# Mutating a minibinder against a RelE/ParE family toxin

The surface covered by this binder combined an exposed strand, a hydrophobic patch between helices and a rim of charged side chains. It belonged to a type II toxin-antitoxin system RelE/ParE family toxin from Flavobacteriaceae.

Target sequence: MEYQIQVAKEAEKDLSIAICHYKISGLEREFIEDFLYQISYLKSNPHLFQIRYRNVRKLHFNVFNYSIHYLIKGNIVYILRILSHRQEYLNKPNALKK

Starting binder, 78 residues: ESYIFKFAREVGKNPEAARKIINLIDNILDELDEEIEELEEEGEEESEKASKLRFKRMFYRALLLEFQAALEFYQKFN

Predicted starting complex, target first:
Amino acid sequence: MEYQIQVAKEAEKDLSIAICHYKISGLEREFIEDFLYQISYLKSNPHLFQIRYRNVRKLHFNVFNYSIHYLIKGNIVYILRILSHRQEYLNKPNALKK
Amino acid sequence: ESYIFKFAREVGKNPEAARKIINLIDNILDELDEEIEELEEEGEEESEKASKLRFKRMFYRALLLEFQAALEFYQKFN
């Protein structure tokens, strides 16, 4: 079963900031590939990842210290945030509990 | 390696085709920007429609970066 992906305004901003950050070091392509891999996985298998806070799930990137924070409603995966480990520390769990 | 990355790399070897695809994606992104902005002005920024369009915009932005990178790599070494 394939899930529909929807993205919160905050999550799109998170990704834009991350891409800009990695462009400075020339790693934006690798970051984007990691992101797209995680999206393809979420379309197929979003339930396999651990619930962290009130139905919010977290999927770690393979290479980069980032995670996708999302929830599932029916056939929809709703992406709430895309945060680095440092951003999670500074904004957790309050950002995830919104 | 995603199929999109492989495809962008092969297209980058043809600069004329790559530039046309980049221009097409730019136009798509401009249209998405306008549509999302209109939803935001209407107070619909958290609507299902806006959330779907944001995913589409994220996807095309990722594509744009892959094609731009592929073209830049080809031009640097050819």

The binder's third helix made most of the contacts, running from the target's strand residues Q6 and V7, past E12 and the hydrophobic L15, I32, F35 and L36, to R29. Its first helix reached the target's R29 and E33.

All structures were modelled, and changes in binding were judged by a structure predictor's score for the interface, with no laboratory measurement. Each mutant was compared with the parent sequence, meaning the best design up to that point.

## K52->E/R54->V

In the binder's third helix, K52 lay against the target's Q4 and Q6, and R54 against its V7, K9 and E12. Predicted affinity fell sharply, and the mutant could not be placed reliably. Removing two positive charges, one near the target's acidic E12, may have been responsible.

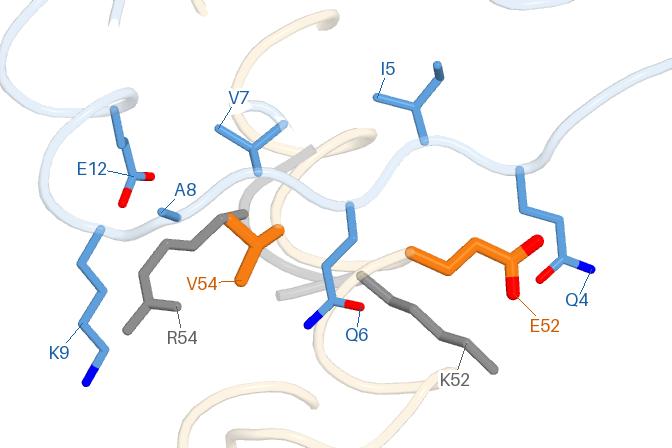
K52->E/R54->V near target Q4, Q6, V7, K9 and E12, with old side chains gray, new ones orange and target residues blue. In every panel, a dashed line is a polar contact in that particular model; the text counts only contacts that most of the models share.

## F5->V/A69->G

The binder's F5, in the first helix, touched target R29 and E33, while A69, in the third, also rested on R29. Computed binding went up greatly, and this mutant became the parent sequence.

V5 kept the E33 contact, and the backbone of G69 hydrogen-bonded to R29. Elsewhere, binder R9 gained a salt bridge to target E33, F59 reached target I39, and A62 reached target I32. Smaller side chains may have let the helices settle closer, though neither mutation was tested alone.

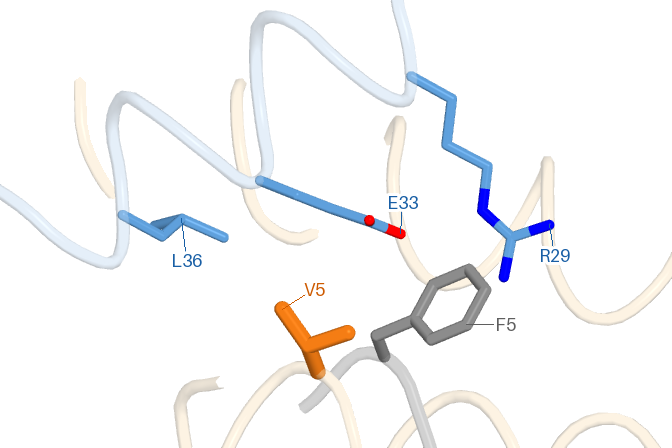
F5->V beside target R29, E33 and L36.

## R9->H/R54->F

Binder R9 paired with target E33 while sitting near the like-charged R29, and R54 touched target K9 and E12. The mutant was far inferior by the score, with no dependable binding mode. Both rings probably made poor substitutes for flexible, positive side chains near glutamates.

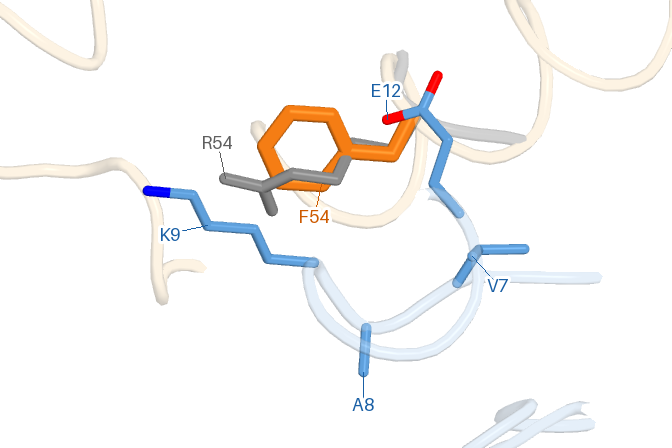
R54->F overlaid on the parent's pose, near target V7, K9 and E12.

## K52->N/A62->I

K52 contacted the target's Q4 and Q6, and A62 faced its hydrophobic I32, F35 and L36. Predicted affinity fell.

N52 hydrogen-bonded to Q6, I62 kept the same three neighbors, and binder S2 gained a hydrogen bond to target E33. However, binder F59 lost target L36 and I39, and the R9 salt bridge broke. The larger isoleucine may have propped the helix away from the surface.

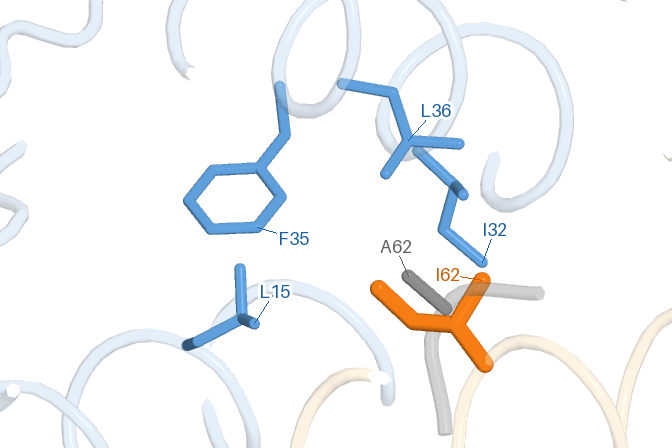
A62->I among target L15, I32, F35 and L36.

## S51->D/R57->K

S51 touched target Q6 and formed a backbone-to-backbone hydrogen bond with V7, while R57 made a salt bridge to target E12. Computed binding dropped steeply, leaving the pose uncertain. Lysine kept the charge but lacked arginine's reach and forked tip, and aspartate may have been unwelcome beside the strand's backbone.

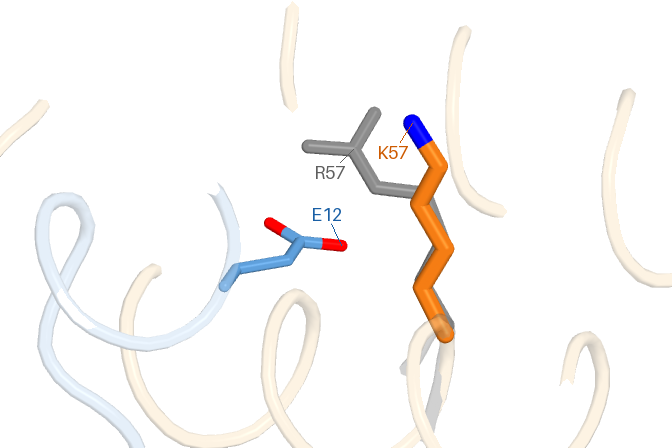
R57->K overlaid on the parent's pose, beside target E12.

## K52->R/R54->I

Here K52 lay on target Q4 and Q6, and R54 on target K9 and E12. Predicted affinity fell a long way, and no convincing complex emerged. Since position 52 stayed positive, the loss of R54 was the likelier cause.

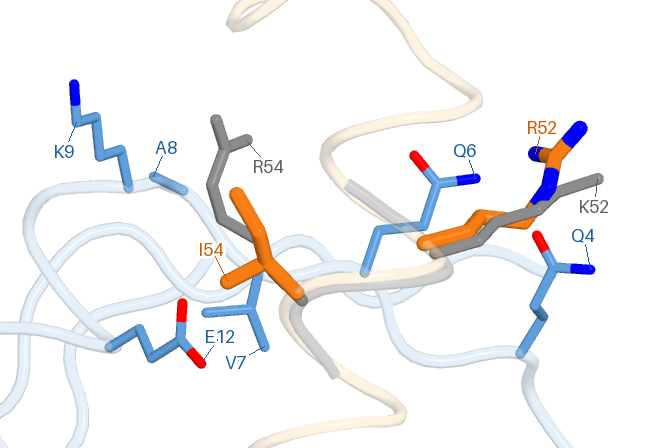
K52->R/R54->I overlaid on the parent's pose, near target Q4, Q6, K9 and E12.

## R54->F/R61->Y

Both binder arginines contacted target E12, R61 through a salt bridge, and R54 also touched K9. By the score this mutant was much inferior, and its placement was unresolved. Two aromatic rings presumably could not replace the charges around that glutamate.

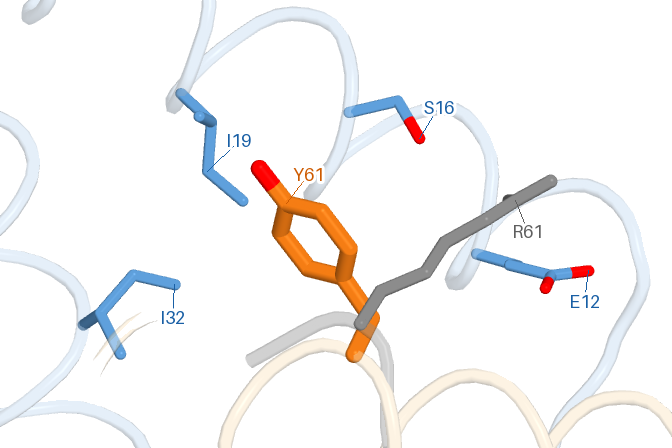
R61->Y overlaid on the parent's pose, near target E12, S16, I19 and I32.

## R57->A/E66->K

R57 was paired with target E12, and binder E66 with target R29, although E66 also pressed against the like-charged E33. Computed binding went far down.

A57 scarcely reached E12, and K66 only grazed target L36. Binder R54 gained contacts with target V7 and A8, but V5 and R9 lost E33. Giving up salt bridges at two separate sites probably outweighed the gains.

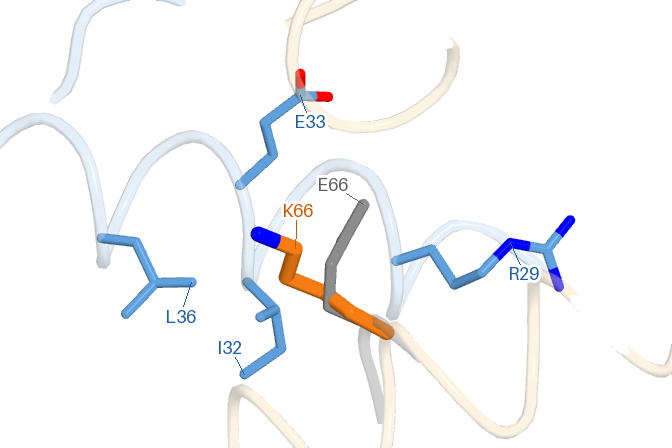
E66->K near target R29, I32, E33 and L36.

## R9->K/F73->V

R9 formed a salt bridge with target E33, whereas F73, late in the third helix, just brushed target R29. Predicted affinity was essentially unchanged, and the parent sequence stayed.

K9 of the binder made only faint contact with R29 and E33, and V73 remained marginal. The R9 bridge thus seemed dispensable, perhaps because it came with repulsion from R29.

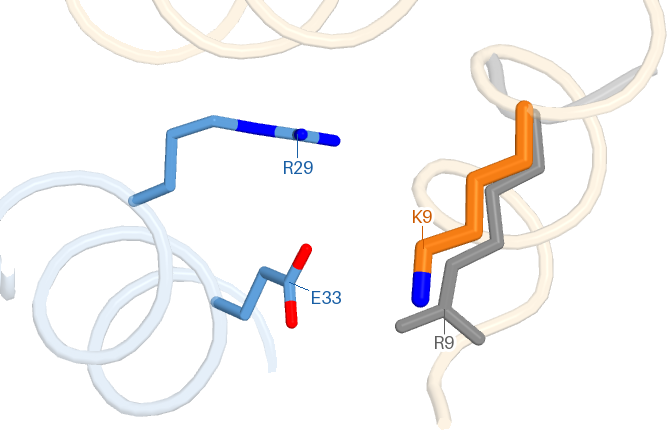
R9->K beside target R29 and E33.

## E48->D/E66->K

Binder E48 hydrogen-bonded to target Q6, and E66 sat between target R29 and E33, attracted by one and repelled by the other. The mutant proved inferior by the score.

The shorter D48 hardly reached Q6. K66 formed a salt bridge with E33, but binder R9 lost its own, and R54 lost target E12. Both mutants containing K66 had now lost ground, suggesting that pairing with R29 was worth more than pairing with E33.

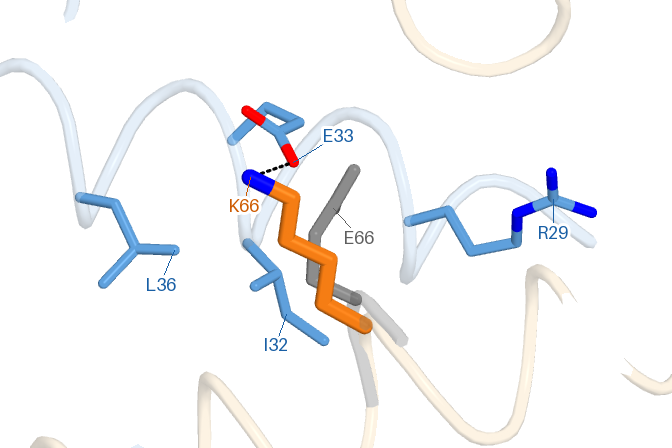
E66->K with target R29, I32, E33 and L36.

## R57->Y/A62->E

R57 supplied a salt bridge to target E12, and A62 nestled against target I32, F35 and L36. Predicted affinity plunged, with no trustworthy pose. Either removing the ion pair or burying a carboxylate in a hydrophobic patch could have caused this.

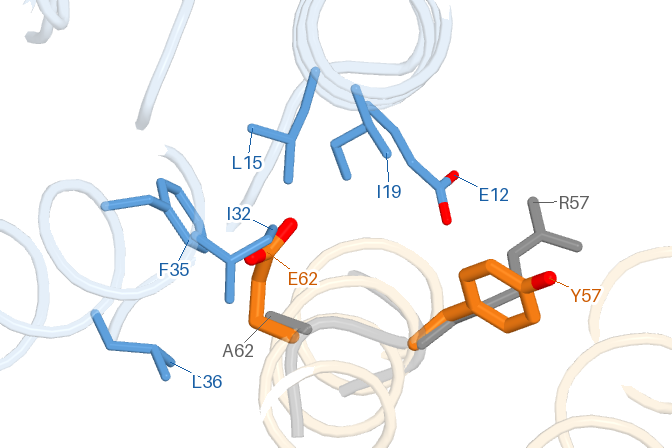
R57->Y/A62->E overlaid on the parent's pose, near target E12, I32, F35 and L36.

## R54->K/A70->S

R54 rested on target K9 and E12, while binder A70 barely met target R29. Computed binding went down heavily, and the model found no reliable arrangement. The contacts did not readily explain so large a loss from such mild mutations. Position 54 may have needed arginine itself, or serine may have weakened the helix.

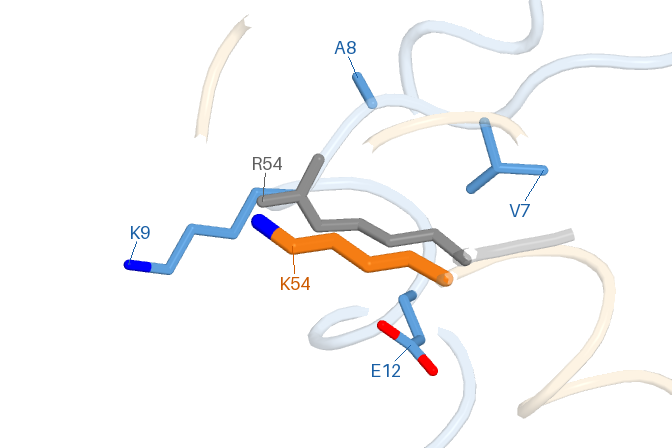
R54->K overlaid on the parent's pose, near target V7, K9 and E12.

## F55->K/A70->V

The ring of binder F55 lay among target I5, V7, I39 and K43, and A70 was at the fringe near target R29. This mutant was greatly inferior by the score and had no settled pose. Lysine probably sacrificed hydrophobic packing while bringing a like charge toward K43.

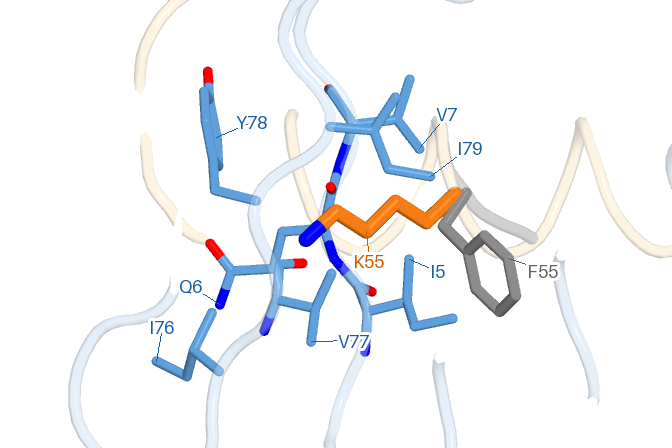
F55->K overlaid on the parent's pose, near target I5, Q6, V7 and I76.

## S51->K/K52->Q

Both binder residues touched target Q6, with S51 also bonded to the backbone of V7 and K52 touching Q4. Predicted affinity rose, making this the new parent sequence.

K51 kept the backbone bond and extended to target Y78, while Q52 preserved both earlier contacts. Binder F55 gained target Q6 and I4 gained target L36, although R54 slipped off E12 and sat close to the like-charged K9. Lysine's long carbon chain may have helped by covering more of the target's strands.

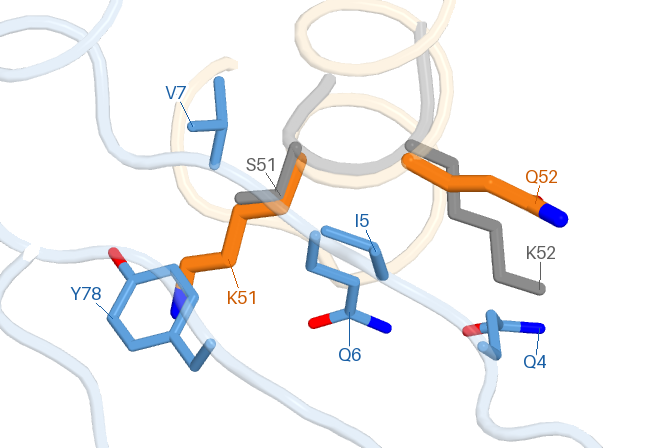
S51->K/K52->Q beside target Q4, Q6, V7 and Y78.

## R54->S/R57->N

R54 now leaned on target K9 despite their shared charge, and R57 still paired with target E12. Computed binding collapsed, and the pose became uncertain. Short, neutral side chains likely could neither cover K9 nor balance E12.

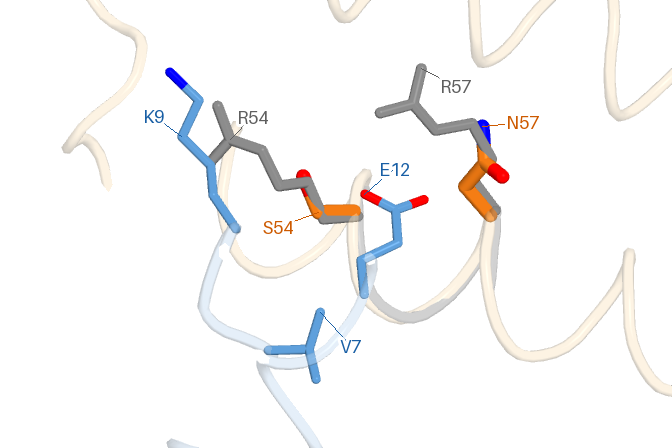
R54->S/R57->N overlaid on the parent's pose, near target V7, K9 and E12.

## R9->A/E45->L

Binder R9 was paired with target E33, and E45, in a loop, lightly touched target K9. Predicted affinity fell drastically, with no credible placement. Since lysine had been tolerated at binder position 9, a positive charge there may have mattered even without a close bridge. Losing the loop's acid could also have contributed.

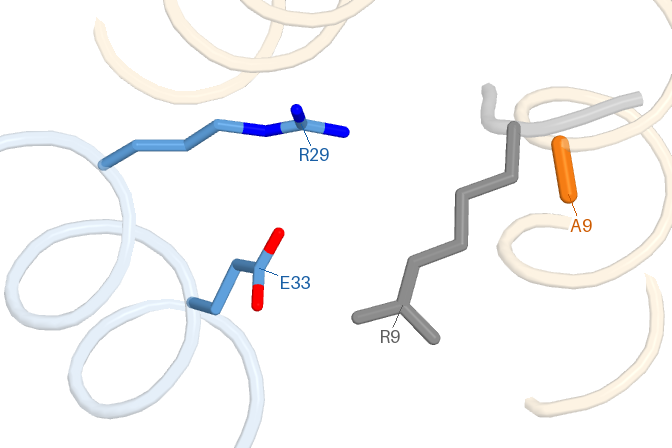
R9->A overlaid on the parent's pose, beside target R29 and E33.

## F59->Y/L65->I

In the third helix, F59 covered target L36 and I39, and L65 covered target I19 and I32. The mutant was superior by the score and was carried forward as the parent sequence.

Y59 held the same contacts, and I65 added target E28, while binder I4 lost target L36. Both mutations preserved nonpolar packing and may have refined the fit, but the small contact changes did not clearly account for the gain.

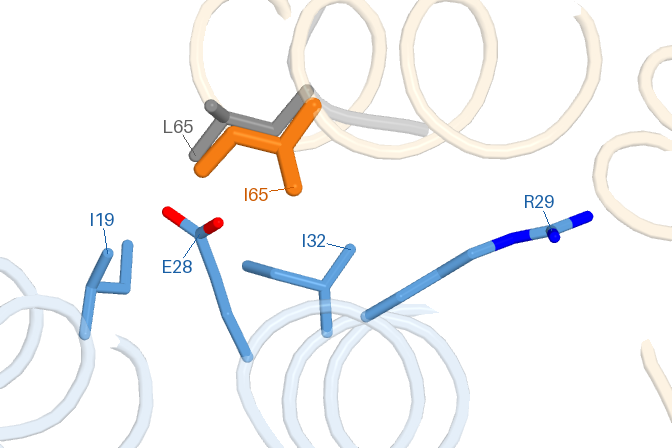
L65->I among target I19, E28, R29 and I32.

## E48->P/F73->E

E48 hydrogen-bonded to target Q6, and F73 skimmed target R29. Computed binding held about level, so the parent sequence was retained.

E73 formed a salt bridge with R29, but P48 barely contacted Q6, and binder Q52 lost its contact there. The gain and losses may have cancelled, or these peripheral contacts may have counted for little.

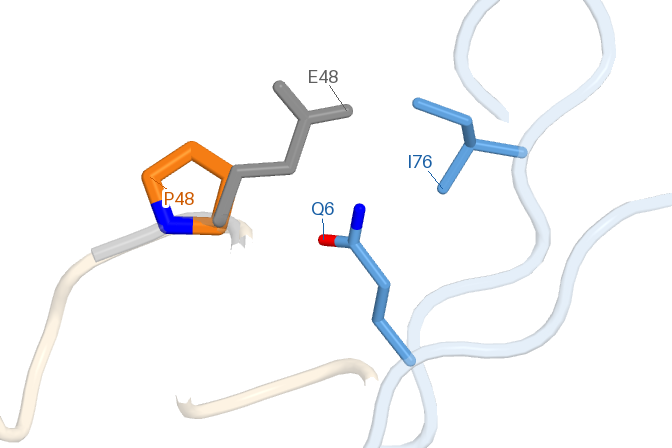
E48->P near target Q6 and I76.

## M58->Y/G69->Y

Binder M58 was surrounded by target V7, E12, L15, F35 and I82, and the backbone of G69 hydrogen-bonded to target R29. Predicted affinity fell severely, and no reliable complex was obtained. A rigid ring was probably too bulky for the methionine's pocket, for the close approach at position 69, or for both.

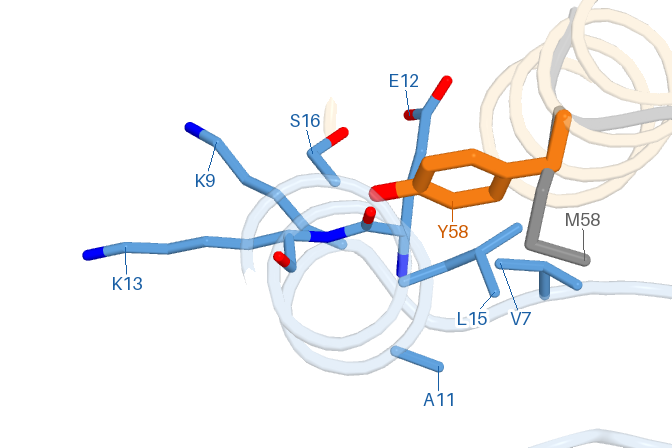
M58->Y overlaid on the parent's pose, near target V7, A11, E12 and L15.

## The best design and what the target wanted

The best design carried F5->V/S51->K/K52->Q/F59->Y/L65->I/A69->G. Its interface was modelled with confidence, and its predicted affinity was far above that of the starting binder.

Final sequence: ESYIVKFAREVGKNPEAARKIINLIDNILDELDEEIEELEEEGEEESEKAKQLRFKRMYYRALLIEFQGALEFYQKFN

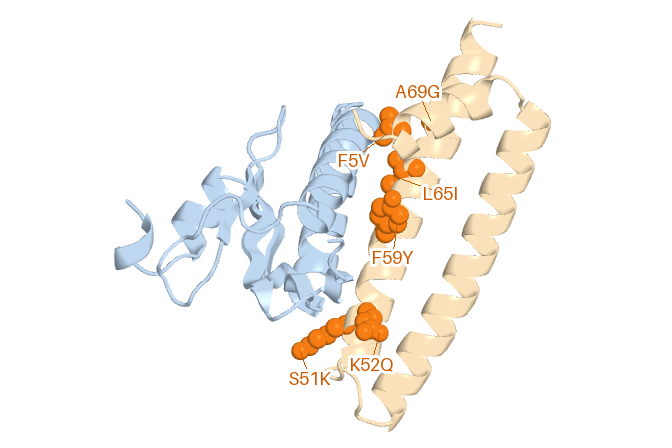
The final complex, with the target pale blue, the binder pale orange and side chains that differ from the start as orange spheres.

Because mutations came in pairs, preferences at single positions remained inferences. The predictions favored a largely nonpolar stripe along the binder's third helix: aromatic F55 over target I5, V7 and I39, flexible M58 against target L15 and F35, and Y59 and I65 over target L36 and I32, respectively. They also favored small side chains at binder positions 5, 62 and 69.

Around that stripe, the predictions favored binder R57 and R61 facing target E12, E66 facing target R29, and a positive residue at position 9. Every mutant lacking R54 fared far worse, even with lysine in its place. Along the target's strand, K51 with Q52 was preferred, keeping the backbone hydrogen bond to V7, while binder positions 48 and 73 looked more tolerant.

The changes to avoid, by these predictions, were charges at binder positions 55 and 62, extra bulk at 58, 62 and 69, charge reversal at 66, and replacement of the arginines near the target's K9 and E12.